The target was a DUF317 domain-containing protein from Streptomyces, of which this sequence may represent a single domain: MSTMTAQMSSDGGPWRLYVVLYGETEWPTFRWELPGPVPTGAERRAVLDLLGYEVAPGAAWSWSEDSRDPDDDATATILIAAVGVRPISEGR

The site centred on a helix offering both nonpolar and charged side chains, flanked by a strand and several loops. The starting binder was a 119-residue nanobody (VHH): QVQLQESGGGLVQAGGSLRLSCAASGIISRDNTLAWYRQTPGKQRERIAIILKDGKTFYVDSVKGRFTISRDDAKNTMYLQMNSLIPEDTAVYYCNLREDEGDSTTEFWGRGTQVTVSS

Predicted complex (target, then binder):
């Protein structure tokens, strides 16, 4: 199995979680409906499972931040979490 | 050792409703996640609904708004209420229990129950 990256992000609004598929124009994505606290580990695993993925063995979530306009640090802060994931095998 | 048994499947006309049940027997750890999957012939088994121990629920887009997962921990039973059924919902539906105990994860599966939606 190849390892891919999932990201989860918010700019203060609802969280989004998506799996980065290089070379694709559409990525598996889940959106929380309302702004809220950082989704728990259990919530993230449930959402990844719905998207057909699981956290890769030994992978851990890492956090970073950016500005909405990367050239203007007065613009909204974007919080980004990332983790290595892999597709769930059929027949589990 | 946990055993899962689905019930409530059957034949229903399009637009109709069914309620699936999944009864669990045996000792279940407190850190558990329950889910419904479905499978049509020739396709991979699809995760459609998940309910966490704290009651939070997550659904795939194709069933969101039509299906509702719930759990009754006193009865060790979870349910899937299926409304506004369409022929594309025809599948074998499986219940799934995932238990996390420390660093270990164990999954249990039911045998499945057939749901057939006629036009």
């Amino acid at each position: 199995m190849s390892t891919m990256t999932a990201q989860m992000s918010s700019d203060g609004g609802p969280w989004r979680l998506y799996v980065v598929l290089y070379g694709e124009t559409e990525w598996p994505t889940f959106r929380w409906e309302l702004p809220g606290p950082v989704p728990t580990g259990a919530e993230r695993r449930a959402v990844l499972d719905l998207l057909g993925y699981e956290v890769a063995p030994g992978a851990a979530w890492s956090w970073s931040e950016d500005s909405r306009d990367p050239d203007d640090d007065a613009t909204a802060t974007i919080l980004i979490a990332a983790v290595g994931v892999r597709p769930i095998s059929e027949g589990r | 050792q946990v055993q899962l048994q689905e019930s409530g499947g059957g034949l229903v006309q399009a637009g109709g409703s069914l309620r699936l049940s999944c009864a669990a027997s045996g000792i279940i750890s407190r850190d558990n996640t329950l889910a419904w999957y479905r499978q049509t012939p020739g396709k991979q088994r699809e995760r459609i609904a998940i309910i966490l121990k704290d009651g939070k629920t997550f659904y795939v887009d194709s069933v969101k708004g039509r299906f509702t997962i719930s759990r009754d921990d006193a009865k060790n039973t979870m349910y899937l209420q299926m409304n506004s059924l369409i022929p594309e919902d025809t599948a074998v539906y499986y219940c799934n229990l995932r238990e996390d105990e420390g660093d270990s994860t164990t999954e249990f599966w039911g045998r499945g129950t057939q749901v057939t939606v006629s036009s």

All structures and binding effects described here were computed, and none was measured. Numbering runs sequentially along each chain and follows no antibody scheme.

Initially, the binder's CDR2 lay against the target helix (A42 to L50) and reached target F30 and W32. Its framework contacted target D49, L50, E90 and R92, and CDR3 also approached R92. Each mutant was made from, and compared with, the baseline, meaning the best design up to that point.

## Mutant 1

Replacing K with Y at position 56, in CDR2, loosened the binder's predicted hold on the target. Binder K56 had packed against target E43 and formed a salt bridge with it. The mutant could not be placed reliably, plausibly because neutral tyrosine cannot supply that charge pairing. The starting design remained the baseline.

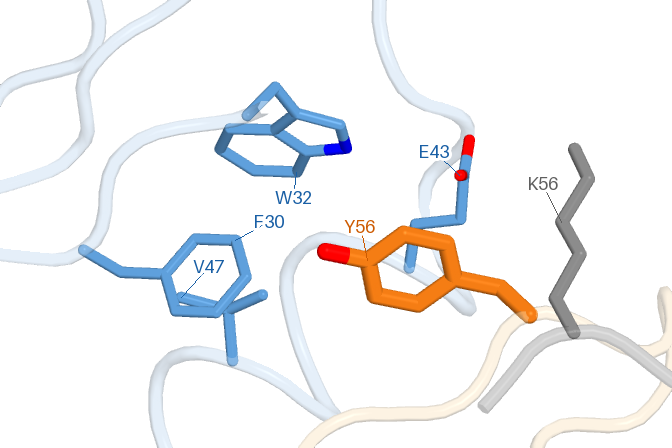
K to Y at position 56, overlaid on the earlier pose near target F30, W32, E43 and V47, with the old side chain gray, the new one orange and target residues blue. Each close-up shows one of several predicted models, with close polar atoms joined by dashes; the discussion ignores those that don't recur across predictions.

## Mutant 2

According to the structural model, R to L at position 98, in CDR3, decreased binding. Binder R98 had sat close to the like-charged target R92, so removing its charge might have offered relief. Instead, no dependable pose emerged, which the original contact did not explain. The replacement was dropped.

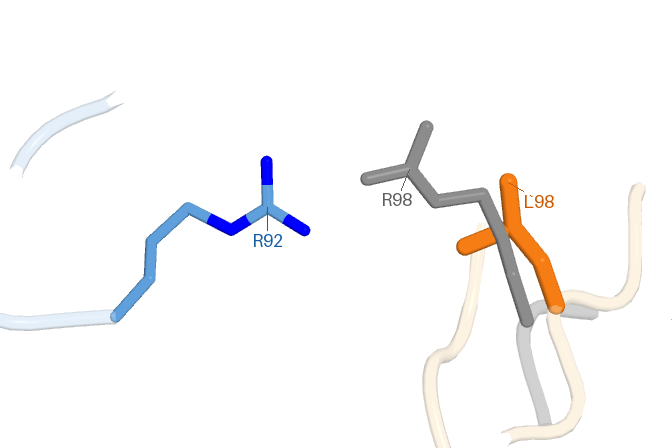
R to L at position 98, with target R92.

## Mutant 3

With I to Y at position 50, F to Y at position 58 and R to K at position 98, the modelled grip loosened and the pose became uncertain. In CDR2, I50 had packed against target A46 and L50, and F58 against target F30, W32, E43, A46 and V47. Added bulk and hydroxyl groups may have fitted this largely nonpolar surface poorly, although no replacement was isolated. None was kept.

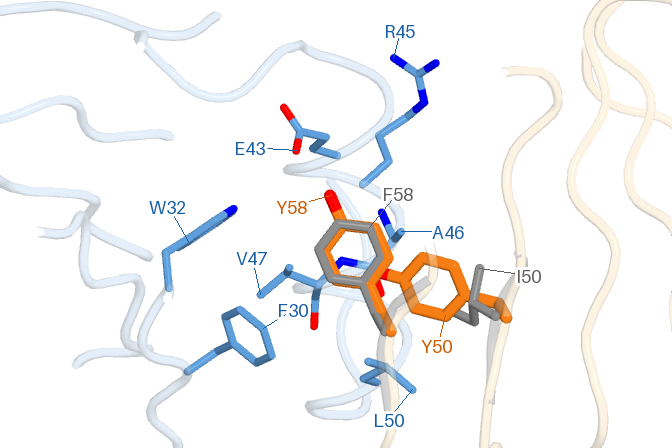
F to Y at position 58 and I to Y at position 50, overlaid on the earlier pose near target F30, W32, E43, R45, A46, V47 and L50.

## Mutant 4

The combination of L to I at position 52, D to Y at position 100 and E to D at position 107 gave a large gain in predicted affinity. In CDR2, I52 preserved leucine's packing against target A42 and E43. In CDR3, Y100 packed against target R45, which aspartate had only grazed, while the shorter D107 lost the salt bridge to target R92. An aromatic ring can lie favorably along arginine, making Y100 a plausible but unproven contributor. All three replacements entered the baseline.

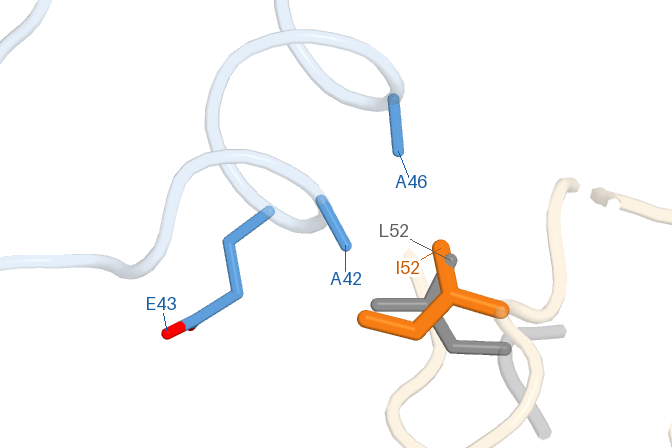
L to I at position 52, with target A42, E43 and A46.

## Mutant 5

For T to E at position 105, in CDR3, the computed result was a loss of binding. Threonine had brushed target E54, and glutamate put a negative charge beside that acid. Binder R98 also came close to target R92. Repulsion within these like-charged pairs probably accounted for the loss, and T105 was retained.

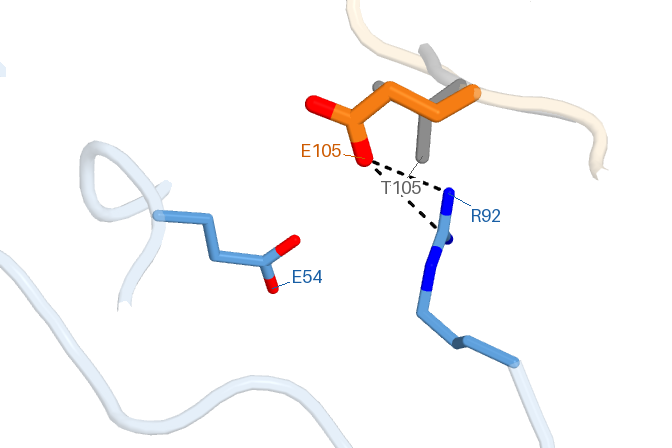
T to E at position 105, with target E54 and R92.

## Mutant 6

The replacement of I with V at position 52 was expected to weaken the complex. Isoleucine had packed against target A42 and E43, whereas valine made only glancing contact with target A42 and A46. One carbon smaller, it apparently fell short of the helix. I52 stayed.

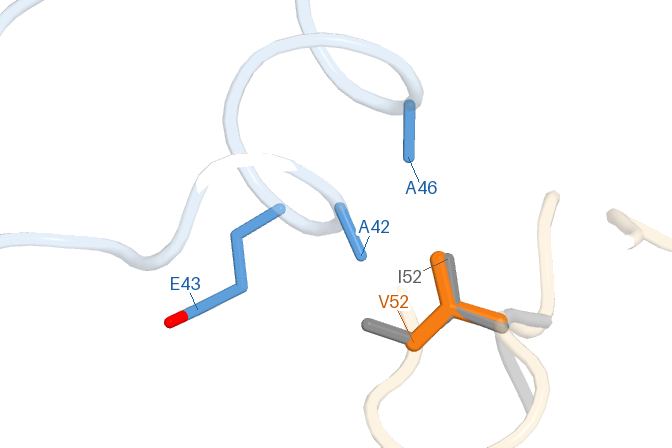
I to V at position 52, with target A42, E43 and A46.

## Mutant 7

Changing F to Q at position 58, E to R at position 101 and D to E at position 107 left the predicted hold far looser. Binder Q58 abandoned phenylalanine's contacts for target L50, and the pose shifted. Binder R47 lost its packing on target D49 and L50, and D31 its salt bridge to target R45. In CDR3, R101, previously without steady contact, skimmed target R45, and E107 regained the bridge to target R92. Loss of the ring was the likeliest cause, though it was not isolated. The baseline stood.

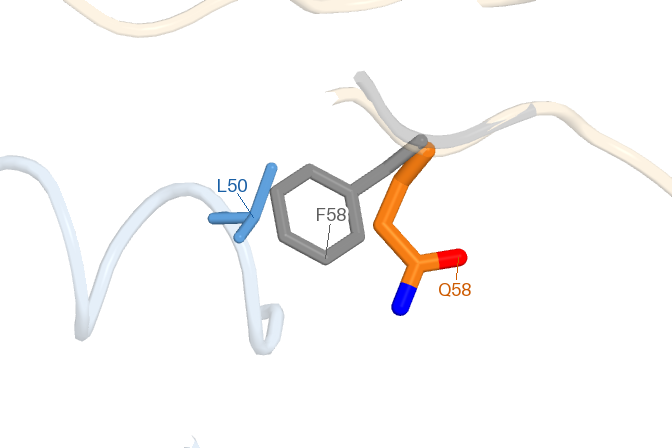
F to Q at position 58, with target L50 and the old binder overlaid on the new pose.

## Mutant 8

In the model, R to K at position 98, now made alone, increased binding. In this baseline, R98 formed a salt bridge with target D49; lysine kept the bridge and added packing against the same residue. Its slimmer tip may have fitted better while preserving the positive charge that leucine had lacked. K98 was carried forward.

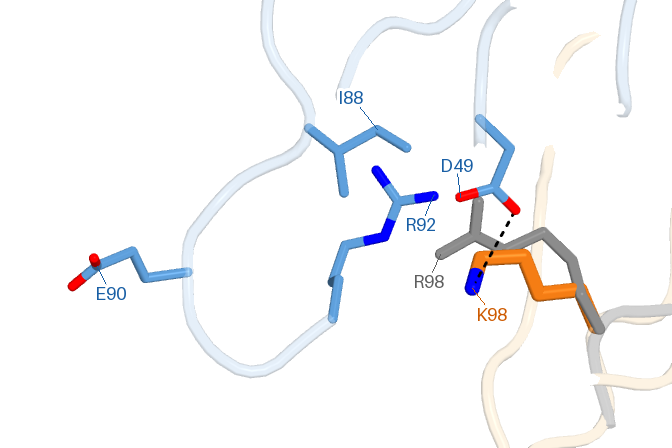
R to K at position 98, with target D49, I88, E90 and R92.

## Mutant 9

With Y to H at position 59, S to E at position 104 and T to V at position 105, the predicted grip neither tightened nor loosened appreciably. In CDR2, H59 retained a light touch on target L50 and added one on target F30. Position 104, in CDR3, had no steady contact either way, and V105 grazed target E54 as well as R92. Such marginal contacts were consistent with little change, and the baseline was kept.

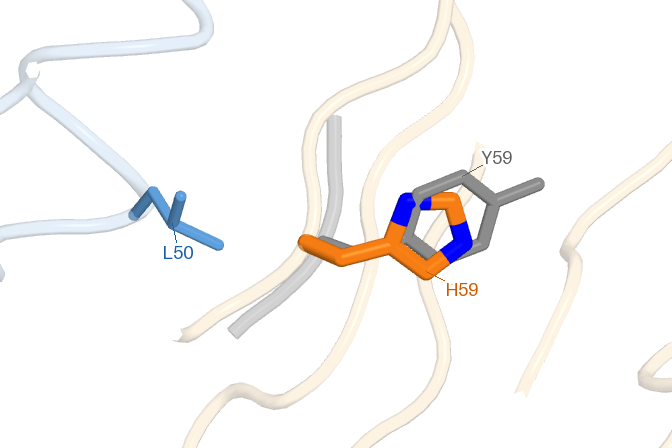
Y to H at position 59, with target L50.

## Mutant 10

The mutant carrying D to E at position 31, I to L at position 50 and D to A at position 107 had about the same predicted affinity as the baseline. In CDR1, E31 maintained the salt bridge to target R45, and binder L50 packed like isoleucine against target A46, D49 and L50. A107 gave up the packing and salt bridge that D107 made with target R92 in this baseline. A new bridge from binder R47 to target E90 may have compensated. The mutant was not adopted.

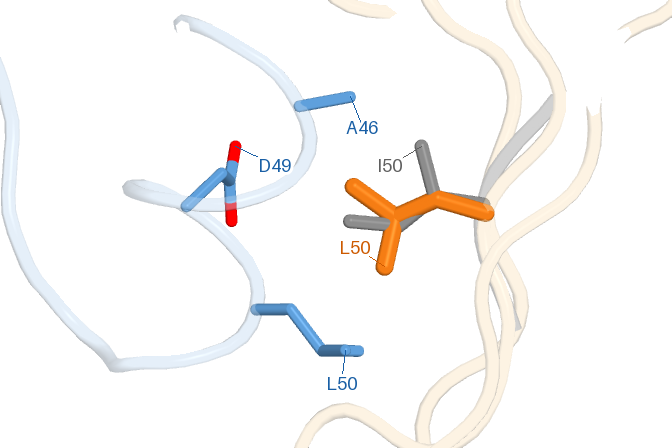
I to L at position 50, with target A46, D49 and L50.

## Mutant 11

For D to E at position 31, I to A at position 52 and Y to W at position 59, the computed result was a large loss of binding, with no reliable placement. The original residues had, respectively, bridged to target R45, packed against target A42 and E43, and brushed target L50. Since E31 had been tolerated in mutant 10 and even valine seemed too small at position 52, alanine was the main suspect, although bulky W59 could have contributed. All three were discarded.

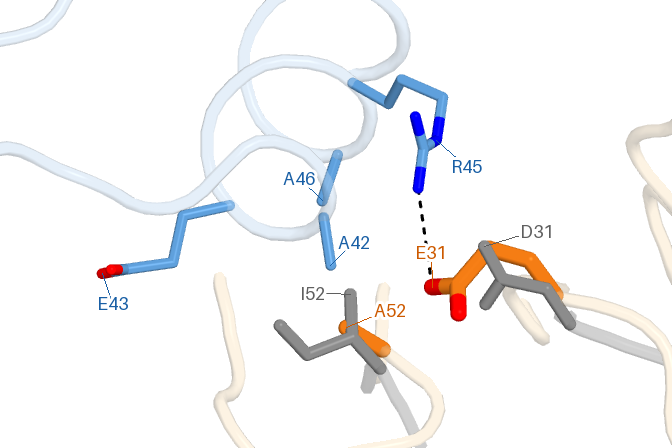
I to A at position 52 and D to E at position 31, with target A42, E43, R45 and A46.

## Mutant 12

Together, K to G at position 56, Y to Q at position 100 and D to I at position 103 were expected to weaken the complex greatly, and the pose was unresolved. They removed the side chain packed against target E43, the ring against target R45, and a CDR3 hydrogen bond to the backbone of target G58, which isoleucine's side chain cannot form. Their effects could not be separated, and the baseline was unchanged.

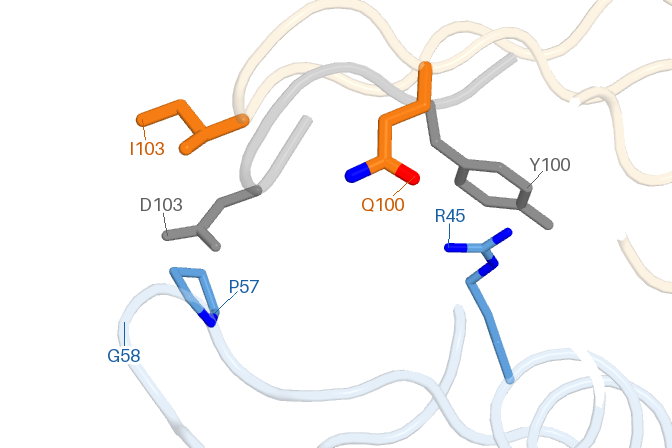
D to I at position 103 and Y to Q at position 100, overlaid on the earlier pose near target R45, P57 and G58.

## Mutant 13

Changing S to F at position 29, Y to H at position 59 and T to V at position 105 tightened the predicted hold. Position 29, in CDR1, had no steady target contact before or after. H59 lightly touched target F30 as well as L50, and V105, like threonine, grazed target R92. Binder D31 lost its bridge to target R45, and D103 its hydrogen bond to target G58, so the contacts did not explain the gain. Mutant 9 had differed only at positions 29 and 104, suggesting an indirect benefit from F29 or a cost from E104. All three replacements joined the baseline.

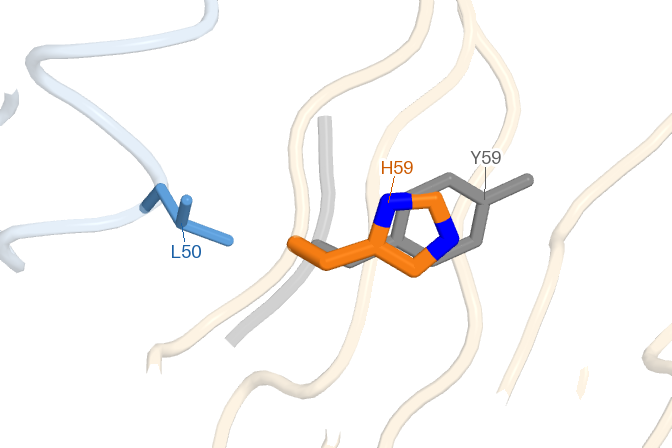
Y to H at position 59, with target L50.

## Mutant 14

According to the model, F to N at position 58 sharply decreased binding. Asparagine left the patch around target F30 and W32, instead packing against target L50 and hydrogen bonding to its backbone. The pose shifted, moving binder I52 from target A42 toward F30 and A46 and separating binder I50 from target A46. The hydrogen bond apparently could not replace the ring's broad packing, and F58 was retained.

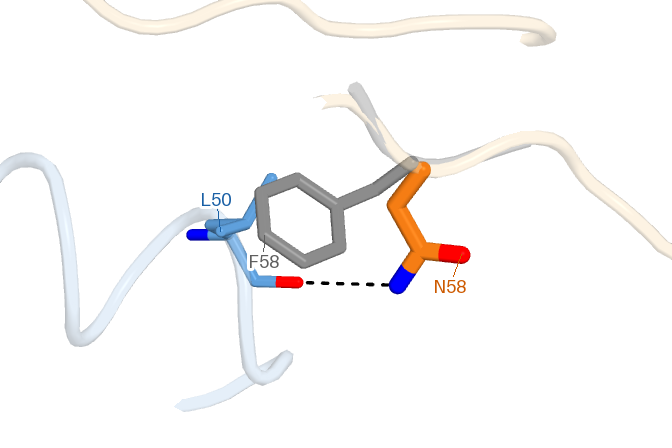
F to N at position 58, with target L50 and the old binder overlaid on the new pose.

## Mutant 15

With I to L at position 50, F to L at position 58 and Y to R at position 100, the modelled grip loosened considerably. Binder L50 preserved isoleucine's contacts, but L58 lost target W32 and E43 while keeping F30, A46 and V47. R100 still packed against target R45 but brought a like charge beside it. Reduced packing and repulsion were both plausible causes, and the mutant was set aside.

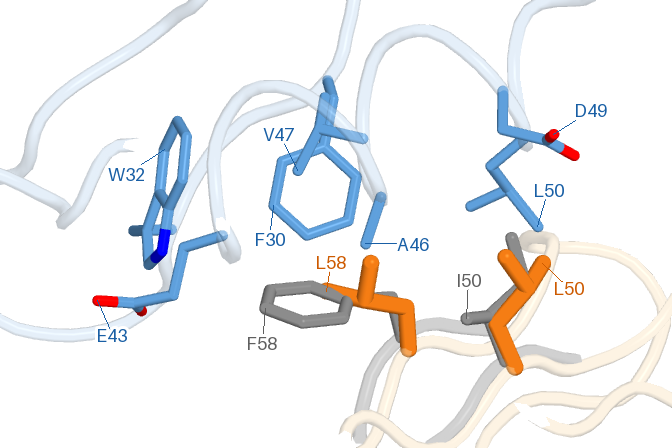
F to L at position 58 and I to L at position 50, with target F30, W32, E43, A46, V47, D49 and L50.

## Mutant 16

Combining I to A at position 52, Y to F at position 100 and D to F at position 107 produced a large loss in predicted affinity and no trustworthy pose. I52 had packed against target A42 and E43, Y100 against target R45, and D107 had only skimmed target R92. Truncation at position 52 again seemed a likely cause, but neither phenylalanine could be judged separately. None was carried forward.

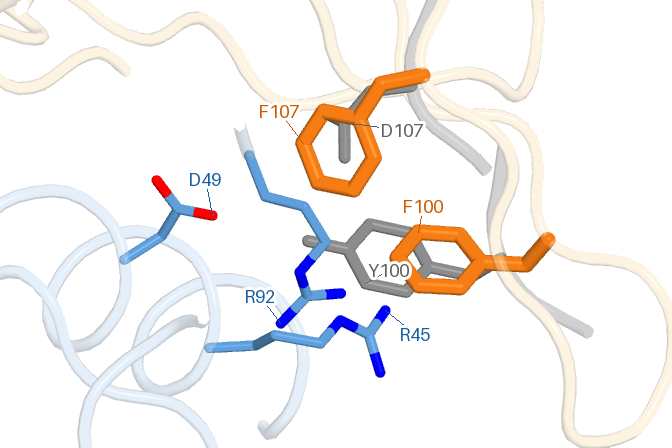
D to F at position 107 and Y to F at position 100, overlaid on the earlier pose near target R45, D49 and R92.

## Mutant 17

For F to L at position 58 alone, the computed result was a large loss of binding. Leucine kept target F30, A46 and V47 and gained target L50, but no longer reached target W32 or E43. Nonpolar character was therefore apparently insufficient without the ring's size and shape, and this replacement could have explained much of the loss in mutant 15. The baseline stood.

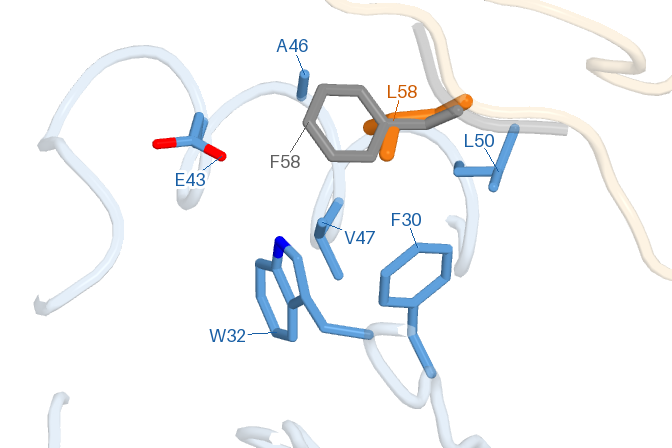
F to L at position 58, with target F30, W32, E43, A46, V47 and L50.

## Final design and requirements of the site

Mutant 13 was the best design overall, with a confidently modelled interface and far stronger predicted binding than the start. It carried the new residues F29, I52, H59, K98, Y100, V105 and D107.

Final sequence: QVQLQESGGGLVQAGGSLRLSCAASGIIFRDNTLAWYRQTPGKQRERIAIIIKDGKTFHVDSVKGRFTISRDDAKNTMYLQMNSLIPEDTAVYYCNLKEYEGDSVTDFWGRGTQVTVSS

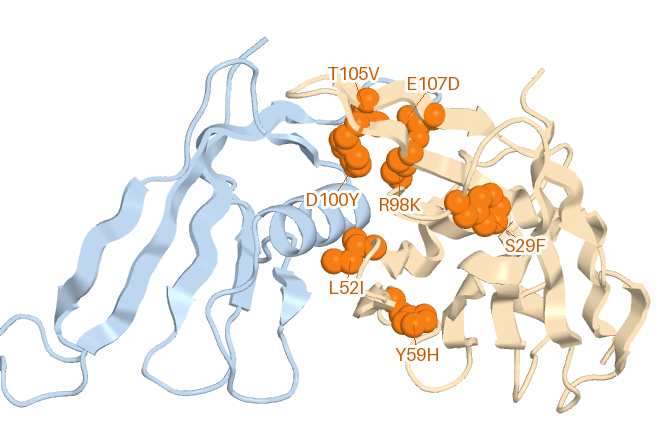
The whole final complex, with the target pale blue, the binder pale orange and side chains that differ from the start as orange spheres.

The predictions favored close nonpolar packing along the target helix. Binder F58, spanning target F30, W32, E43, A46 and V47, had the clearest support, since every mutant that replaced it fared worse. Position 52 favored an isoleucine-sized side chain against target A42 and E43, and position 50 appeared to accept isoleucine or leucine against target A46, D49 and L50.

Around this core, the models favored lysine at position 56 for target E43 and at position 98 for target D49. Y100 against target R45 was part of the largest gain, though never tested alone. The unaltered framework also contributed, with R47 bridging to target D49, V60 packing against target L50 and W109 against target R92. Salt bridges from binder positions 31 and 107 appeared dispensable.

The predictions argued against smaller or polar residues at position 58, shortening position 52, removing the positive charge at position 56 or 98, and placing like charges beside target E54 or, less certainly, target R45.